Side-chain replacements in an antibody against a gamma-glutamylcyclotransferase family protein

The target is a gamma-glutamylcyclotransferase family protein from Chitinibacteraceae, or possibly one domain of it.

Target sequence: MSELVFVYGTLKQGCSNHHWMDKAPCLGSASTVAHYALYTIQYPFLYDGQALYPVEGEVYRVSMAGLHKLDILEAHPDDYCRRQIPVRLSDGAVVQAWTYFHPQPTGVLLERGVFEEVRR

Starting antibody Fv, with heavy (HC) and light (LC) chains each numbered sequentially: VH: EVQLVESGGGLVQPGGSLRLSCAASGFTFSSYYMHWVRQAPGKGLEWVASIDPSDGSTSYADSVKGRFTISADTSKNTAYLQMNSLRAEDTAVYYCARDSDDPYWEELFAYWGQGTLVTVSS VL: DIQMTQSPSSLSASVGDRVTITCRASQSIRAGLAWYQQKPGKAPKLLIYSAIFLQSGVPSRFSGSRSGTDFTLTISSLQPEDFATYYCQQYSNIPTTFGQGTKVEIK

In silico complex, binder last:
């Protein structure tokens, strides 16, 4: 069985943890339907305690084994907690995708729902 | 084939100076961070210093800051470690290392030289 | 600075044994952990990066795992060439730091 995952941080194409996606097919860019908050240190925290902006990211199709591998990176459920949320693809389609949230974000609150990782 | 060859180690008195060299080949030198990592006899590994040869930016471990200077000469594909005010606790094998191909993990040491021994003794 | 604590400091094992080495970070490093193998008189060799990913050319009997800030290197069936000292390294935070090492010796 395959699952959809919405990624907004270091798992995105061209970011430091993208290899954890293990070449899973990308369905394209997407934004969250609901509004959330992003906090960052060197990596982002998606927080649902504040409804500020839609969050931009990418949707991938992963296997159940692929999803469990991502749980290792995110230390689910003890650190990040995933749940399915509606996200809107660039063609306007809305899909349900697993998304990692953090209940206790730290760092700087971003003014927009866009995370950009500093590159070498 | 990536190769890193250290040289310049030896015996030096406390307070003295020594310059280590790391000759690099098999890759585009300016595209990768270069590092020095040391290992005291019978002990573990300690990062010492890093340089980005493309812009000359550097970083140092607190234990060597102000005493050691890392530099790079891109025309010679060589990194250097100038060690001043040497102390007994600086006695170690000094390894030159190159980062991995991952652009976000500058201190993931995928390639290592053979090491050069520095002994600081009266 | 992030302290990396390895256990055990040493172990004795026989060829064919399953060997497990543990490394604990003093604070979260996510998956920014590497494992190295070092034989006497040689430079360290990278085995595992990002906690669970095998470096190219490393035999599949090596594997890594993570649970929170606890990381494990496992050798599923120890071979004669695996007797060495093993180090973990966190490279998530500056400065990068290493565990103190685990020596794997022949029984």

All structures and binding outcomes here are computed predictions, with no affinity measurements behind them.

Candidate 1. What happens when the starting design takes LC R30W and LC Y49S?

Result: Computed binding goes down sharply, and the complex cannot be modelled reliably. LC Arg30, in CDR-L1, packs against target Tyr43 and forms a salt bridge with target Glu74. Tryptophan cannot supply that charge, a likely cost, although the replacement of framework LC Tyr49, which grazes target His19, may contribute.

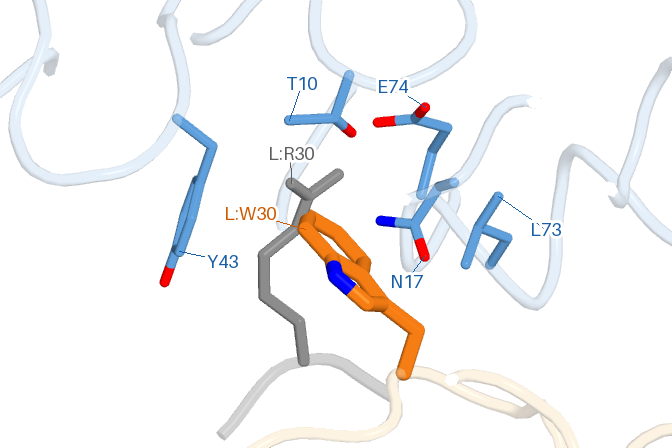
LC R30W near target Tyr43 and Glu74, with the old side chain gray, the new one orange and target residues blue. These views use one predicted model apiece and draw its polar contacts as dashes; the text counts only contacts that most of the models share.

Candidate 2. How do HC S31N, D99E and W105K fare together?

Result: They are predicted to stabilize the complex, and this becomes the working design. In CDR-H3, HC Glu99 makes a salt bridge to target Arg119 that the shorter aspartate lacks. HC Lys105 hydrogen-bonds to the backbone of target Ser16, where tryptophan only packed. HC Glu106 also trades packing against target Arg120 for a salt bridge to Arg119. HC position 31 has no lasting contact either way, so CDR-H3 probably supplies the benefit, though no replacement is isolated.

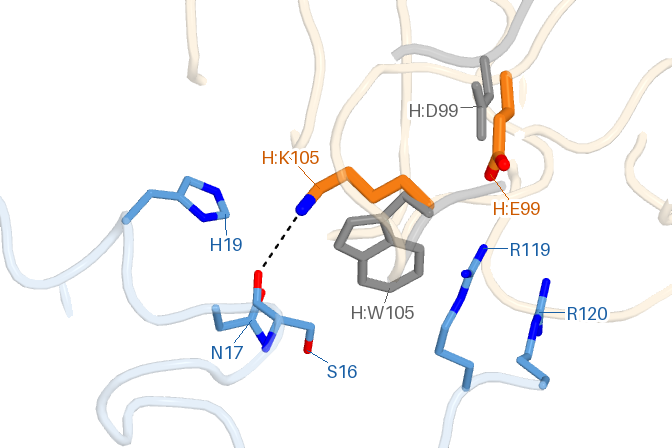
HC W105K and D99E with target Ser16, Arg119 and Arg120.

Candidate 3. What follows from LC S50Y with LC Y91T?

Result: This is a large predicted loss, leaving the binder's placement uncertain. LC Ser50, in CDR-L2, hydrogen-bonds to target His19, and tyrosine may be too bulky there. LC Tyr91, in CDR-L3, bonds to target Arg120 through its own backbone, which a branched threonine might shift. Either could be responsible.

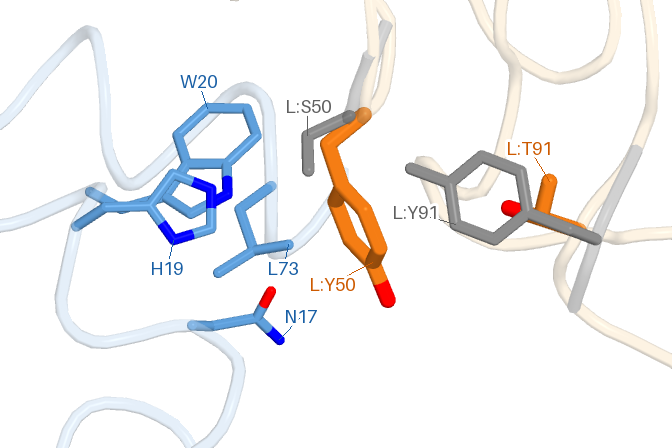
LC S50Y and Y91T overlaid on the working design's pose, near target His19 and Trp20.

Candidate 4. What is the effect of HC E99R and HC Y104Q?

Result: The candidate is expected to be a much weaker binder, and no dependable arrangement emerges. Arginine at HC 99 would face target Arg119 with a like charge. Glutamine removes the ring of HC Tyr104, a CDR-H3 residue that lies against target Cys15, Ser16, Glu117 and Arg119 and hydrogen-bonds to the Gly14 backbone. Both changes plausibly hurt.

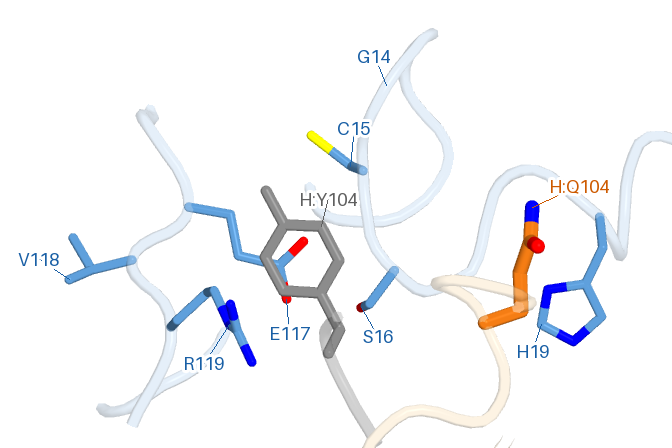
HC Y104Q overlaid on the working design's pose, among target Gly14, Cys15, Ser16 and Arg119.

Candidate 5. How does the complex respond to HC E106W, LC R30D and LC Y49S?

Result: Computed binding falls steeply, with no trustworthy structure to inspect. Tryptophan cannot keep the salt bridge from HC Glu106 to target Arg119, and LC Asp30 would probably repel target Glu74. Neither effect can be separated from that of LC Y49S.

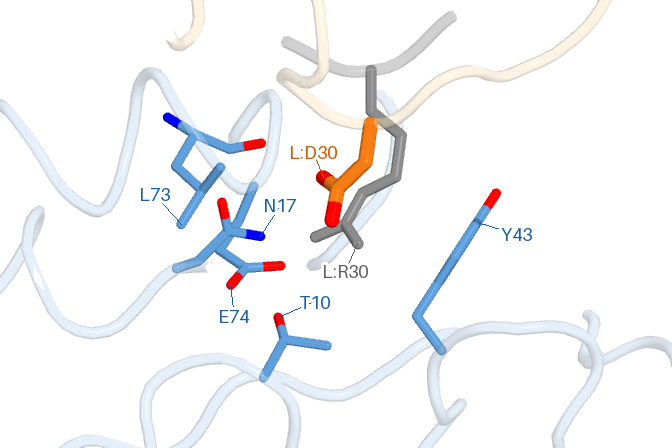
LC R30D beside target Tyr43 and Glu74.

Candidate 6. What about LC R30H with LC F53Y?

Result: The pair is predicted to destabilize the complex greatly, and its geometry is unresolved. Histidine is shorter than arginine and mostly neutral, so it likely pairs poorly with target Glu74. Tyrosine adds a hydroxyl where LC Phe53, in CDR-L2, rests on target His19 and Trp20, but its share of the outcome is unknown.

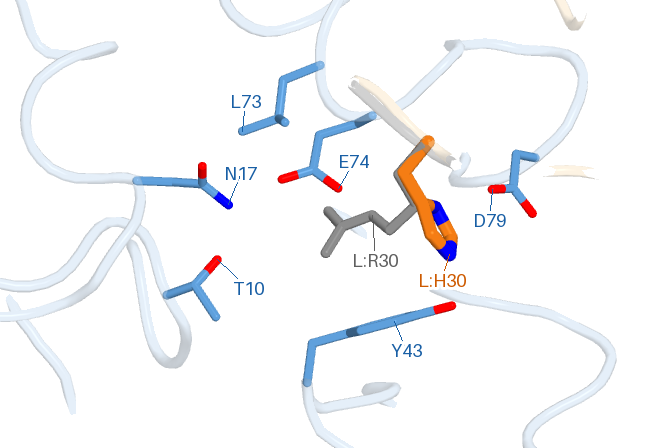
LC R30H overlaid on the working design's pose, near target Tyr43, Glu74 and Asp79.

Candidate 7. What do LC F53L and LC I94M do?

Result: They bring a large predicted loss, without a credible binding orientation. Leucine lacks the flat face that LC Phe53 offers the rings of target His19 and Trp20. That seems the likelier cause, since LC Ile94 in CDR-L3 only brushes target Arg120, but neither replacement is tested alone.

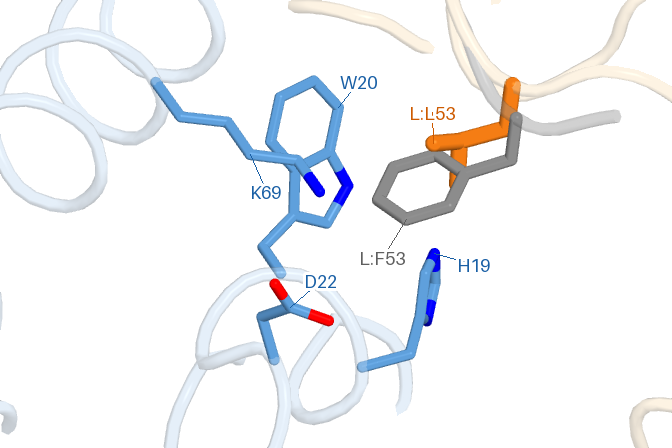
LC F53L beside target His19 and Trp20.

Candidate 8. How does LC S92F fare alone?

Result: Computed binding drops sharply, and the binder can no longer be placed with confidence. LC Ser92, in CDR-L3, uses its backbone to hydrogen-bond to target Arg120. Phenylalanine has the same backbone atoms, so its bulk presumably crowds the site or reshapes the loop.

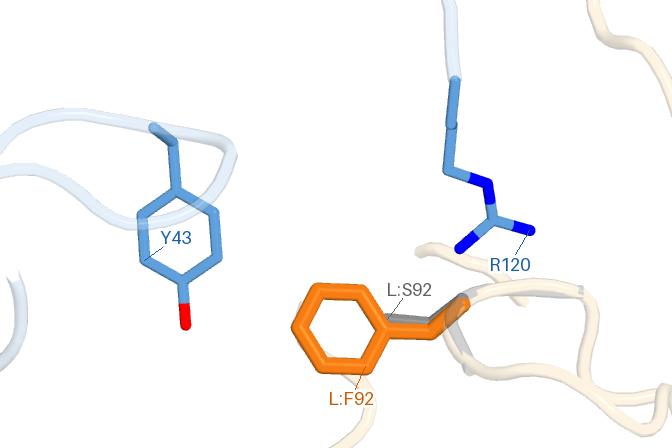
LC S92F overlaid on the working design's pose, with target Tyr43 and Arg120.

Candidate 9. What comes of HC Y104W with LC R30K?

Result: Computed binding is about unchanged, and neither is kept. HC Trp104 retains the bond to the target Gly14 backbone and extends its packing to Gly14 and Val118. LC Lys30 still meets target Tyr43 and Glu74. However, HC Glu99 and Pro103 lose contacts with target Arg119, and HC Glu106 loses its bond to the target Arg120 backbone, perhaps offsetting the broader packing.

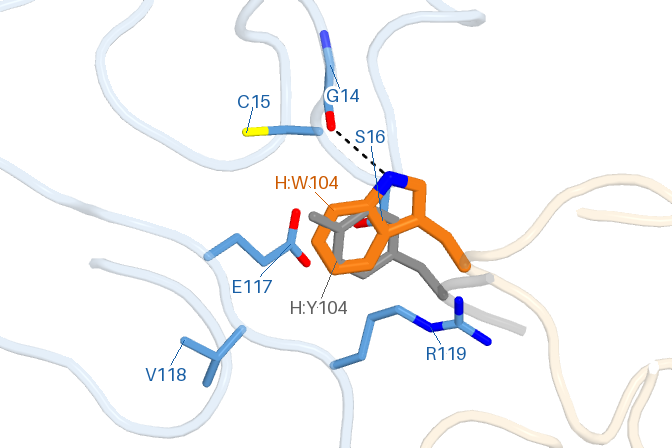
HC Y104W among target Gly14, Cys15, Ser16, Val118 and Arg119.

Candidate 10. What is the effect of HC E106Q?

Result: Predicted binding holds level, and the working design stays. Glutamine exchanges the salt bridge with target Arg119 for packing and keeps the hydrogen bond to the target Arg120 backbone. The charge at this CDR-H3 position therefore appears dispensable.

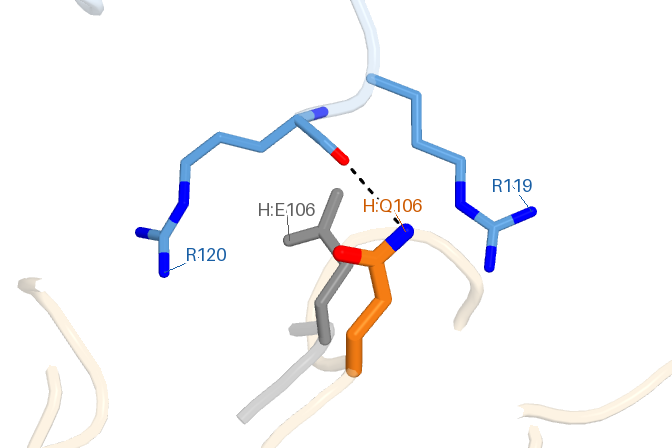
HC E106Q with target Arg119 and Arg120.

Candidate 11. What happens with LC F53W?

Result: The candidate is expected to bind about equally well and is not adopted. The larger ring stays on target His19 and Trp20 and also reaches Asp22 and Lys69, while HC Lys105 and Glu106 lose their hydrogen bonds to the target backbone. The site seems to tolerate a bigger aromatic without net benefit.

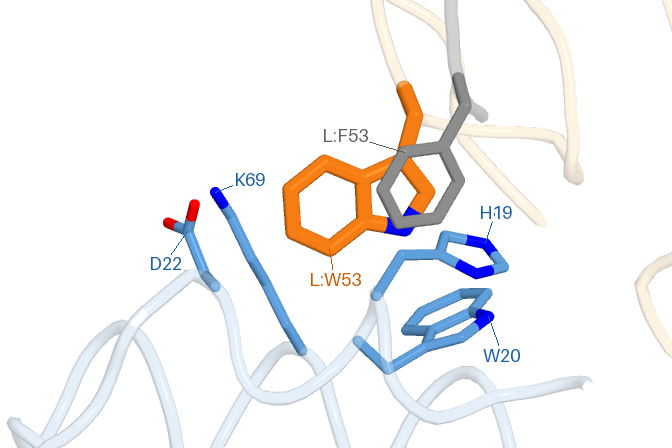
LC F53W near target His19, Trp20, Asp22 and Lys69.

Candidate 12. How does LC R30K fare by itself?

Result: It is a predicted loss. Lysine keeps both the packing with target Tyr43 and the salt bridge to Glu74, so the contacts do not explain it. Arginine's flat guanidinium group may simply fit better. By inference, HC Trp104 may have compensated for this replacement in candidate 9.

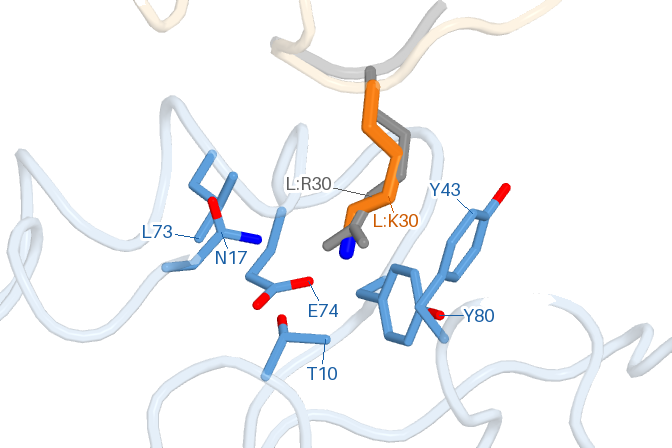
LC R30K beside target Tyr43, Glu74 and Tyr80.

Candidate 13. What follows from HC D102L?

Result: Computed binding goes up, and the replacement joins the working design. HC Asp102 in CDR-H3 only skims target Ser16, and leucine has no persistent contact, so the effect looks indirect. HC Tyr104 gains a hydrogen bond to the target Glu117 backbone and packing with Val118, and LC Ile94 settles against target Arg120. Meanwhile, target Arg119 loses its contacts with HC Pro103 and its salt bridge to HC Glu106. Removing a charge may let this acidic loop sit differently.

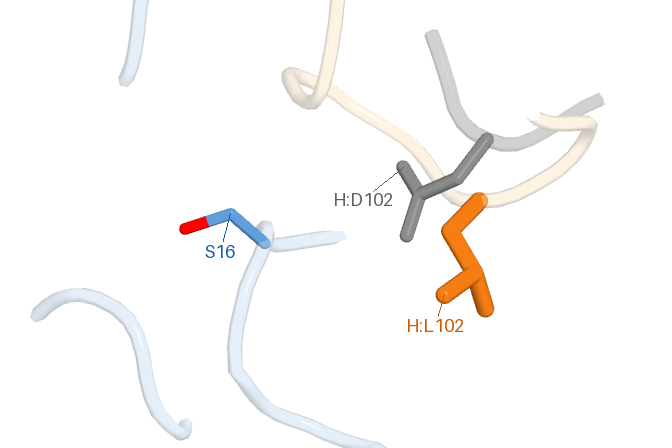
HC D102L near target Ser16.

Candidate 14. What do LC G32D and LC I94V do together?

Result: They give a predicted gain, and both are carried forward. LC position 32, in CDR-L1, has no stable target contact before or after, and the smaller LC Val94 largely withdraws from target Arg120, so their own contacts offer no explanation. Elsewhere, HC Asp52 replaces HC Glu99 as the salt-bridge partner of target Arg119. HC Leu102 meets target His19 and HC Lys105 packs against target Ser16, while HC Glu106 loses contacts with target Arg119 and Arg120. A small repositioning of the binder may be responsible.

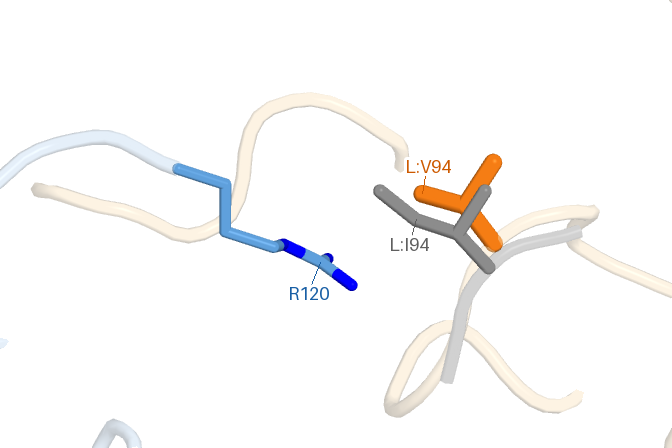
LC I94V beside target Arg120.

Candidate 15. How does the complex respond to HC Y104F, LC Y49W and LC Y91W?

Result: These are predicted to destabilize it greatly. HC Phe104 keeps its packing but, lacking a hydroxyl, loses the bond to the target Glu117 backbone. LC Trp91 loses the backbone bond to target Arg120. LC Trp49 now leans on target His19 as HC Leu102 leaves it, and target Arg119 switches from HC Asp52 back to HC Glu99. The missing hydrogen bonds are plausible causes, but no single replacement can be blamed.

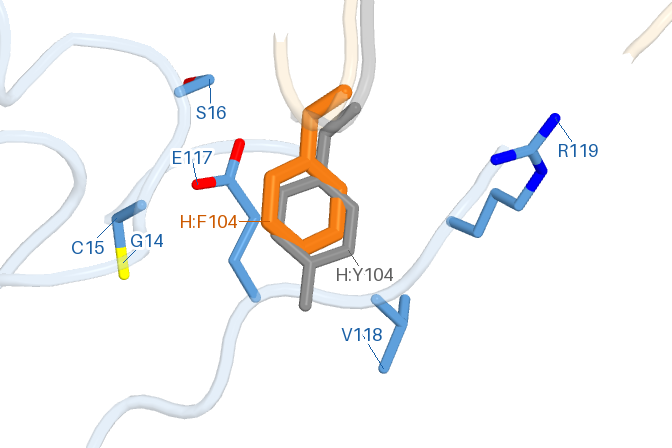
HC Y104F among target Cys15, Ser16, Glu117, Val118 and Arg119.

Candidate 16. What comes of HC F109L?

Result: Computed binding stays about the same, and phenylalanine is retained. Neither side chain, at the base of CDR-H3, engages the target consistently. HC Glu106 regains its bond to the target Arg120 backbone, without evident benefit.

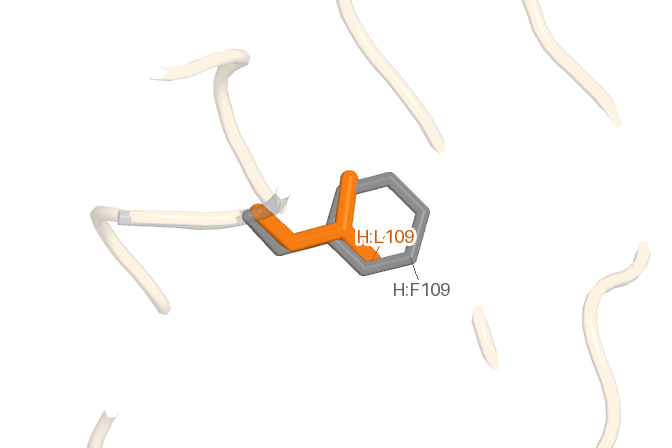
HC F109L, with no target residue close enough to draw.

The best design overall is candidate 14, which carries HC S31N, D99E, D102L and W105K with LC G32D and I94V. Its interface is confidently modelled, and it is expected to be a much stronger binder than the starting design.

Final sequence: VH: EVQLVESGGGLVQPGGSLRLSCAASGFTFSNYYMHWVRQAPGKGLEWVASIDPSDGSTSYADSVKGRFTISADTSKNTAYLQMNSLRAEDTAVYYCARESDLPYKEELFAYWGQGTLVTVSS VL: DIQMTQSPSSLSASVGDRVTITCRASQSIRADLAWYQQKPGKAPKLLIYSAIFLQSGVPSRFSGSRSGTDFTLTISSLQPEDFATYYCQQYSNVPTTFGQGTKVEIK

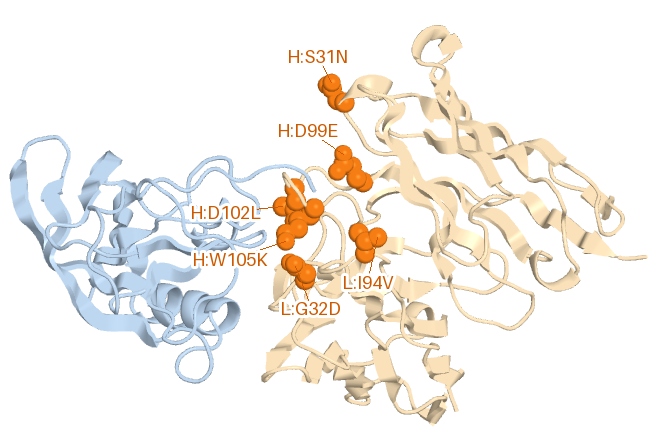
The whole final complex, with the target pale blue, the binder pale orange and side chains that differ from the start as orange spheres.

For this target, the predictions favor a light chain with arginine at LC 30 against target Tyr43 and Glu74, and a small polar LC 50 and phenylalanine or tryptophan at LC 53 against target His19 and Trp20. LC Ala31 and Ile52 add packing around target Trp20, while LC Arg66 bonds to the backbone of target Ile72 and Leu73. The backbones of LC Tyr91 and Ser92 hold target Arg120.

On the heavy chain, they favor a hydrogen-bonding aromatic at HC 104, between target Cys15 and Arg119, and leucine over aspartate at HC 102. Acidic partners suit target Arg119 and Arg120, here HC Asp52 and Glu107. The predictions argue against bulk at LC 92, against replacing LC Arg30 even with lysine and, less directly, against facing target Glu74 or Arg119 with a like charge. Every predicted gain leaves HC Tyr104 and LC Arg30, Ser50 and Phe53 in place and adjusts the residues around them.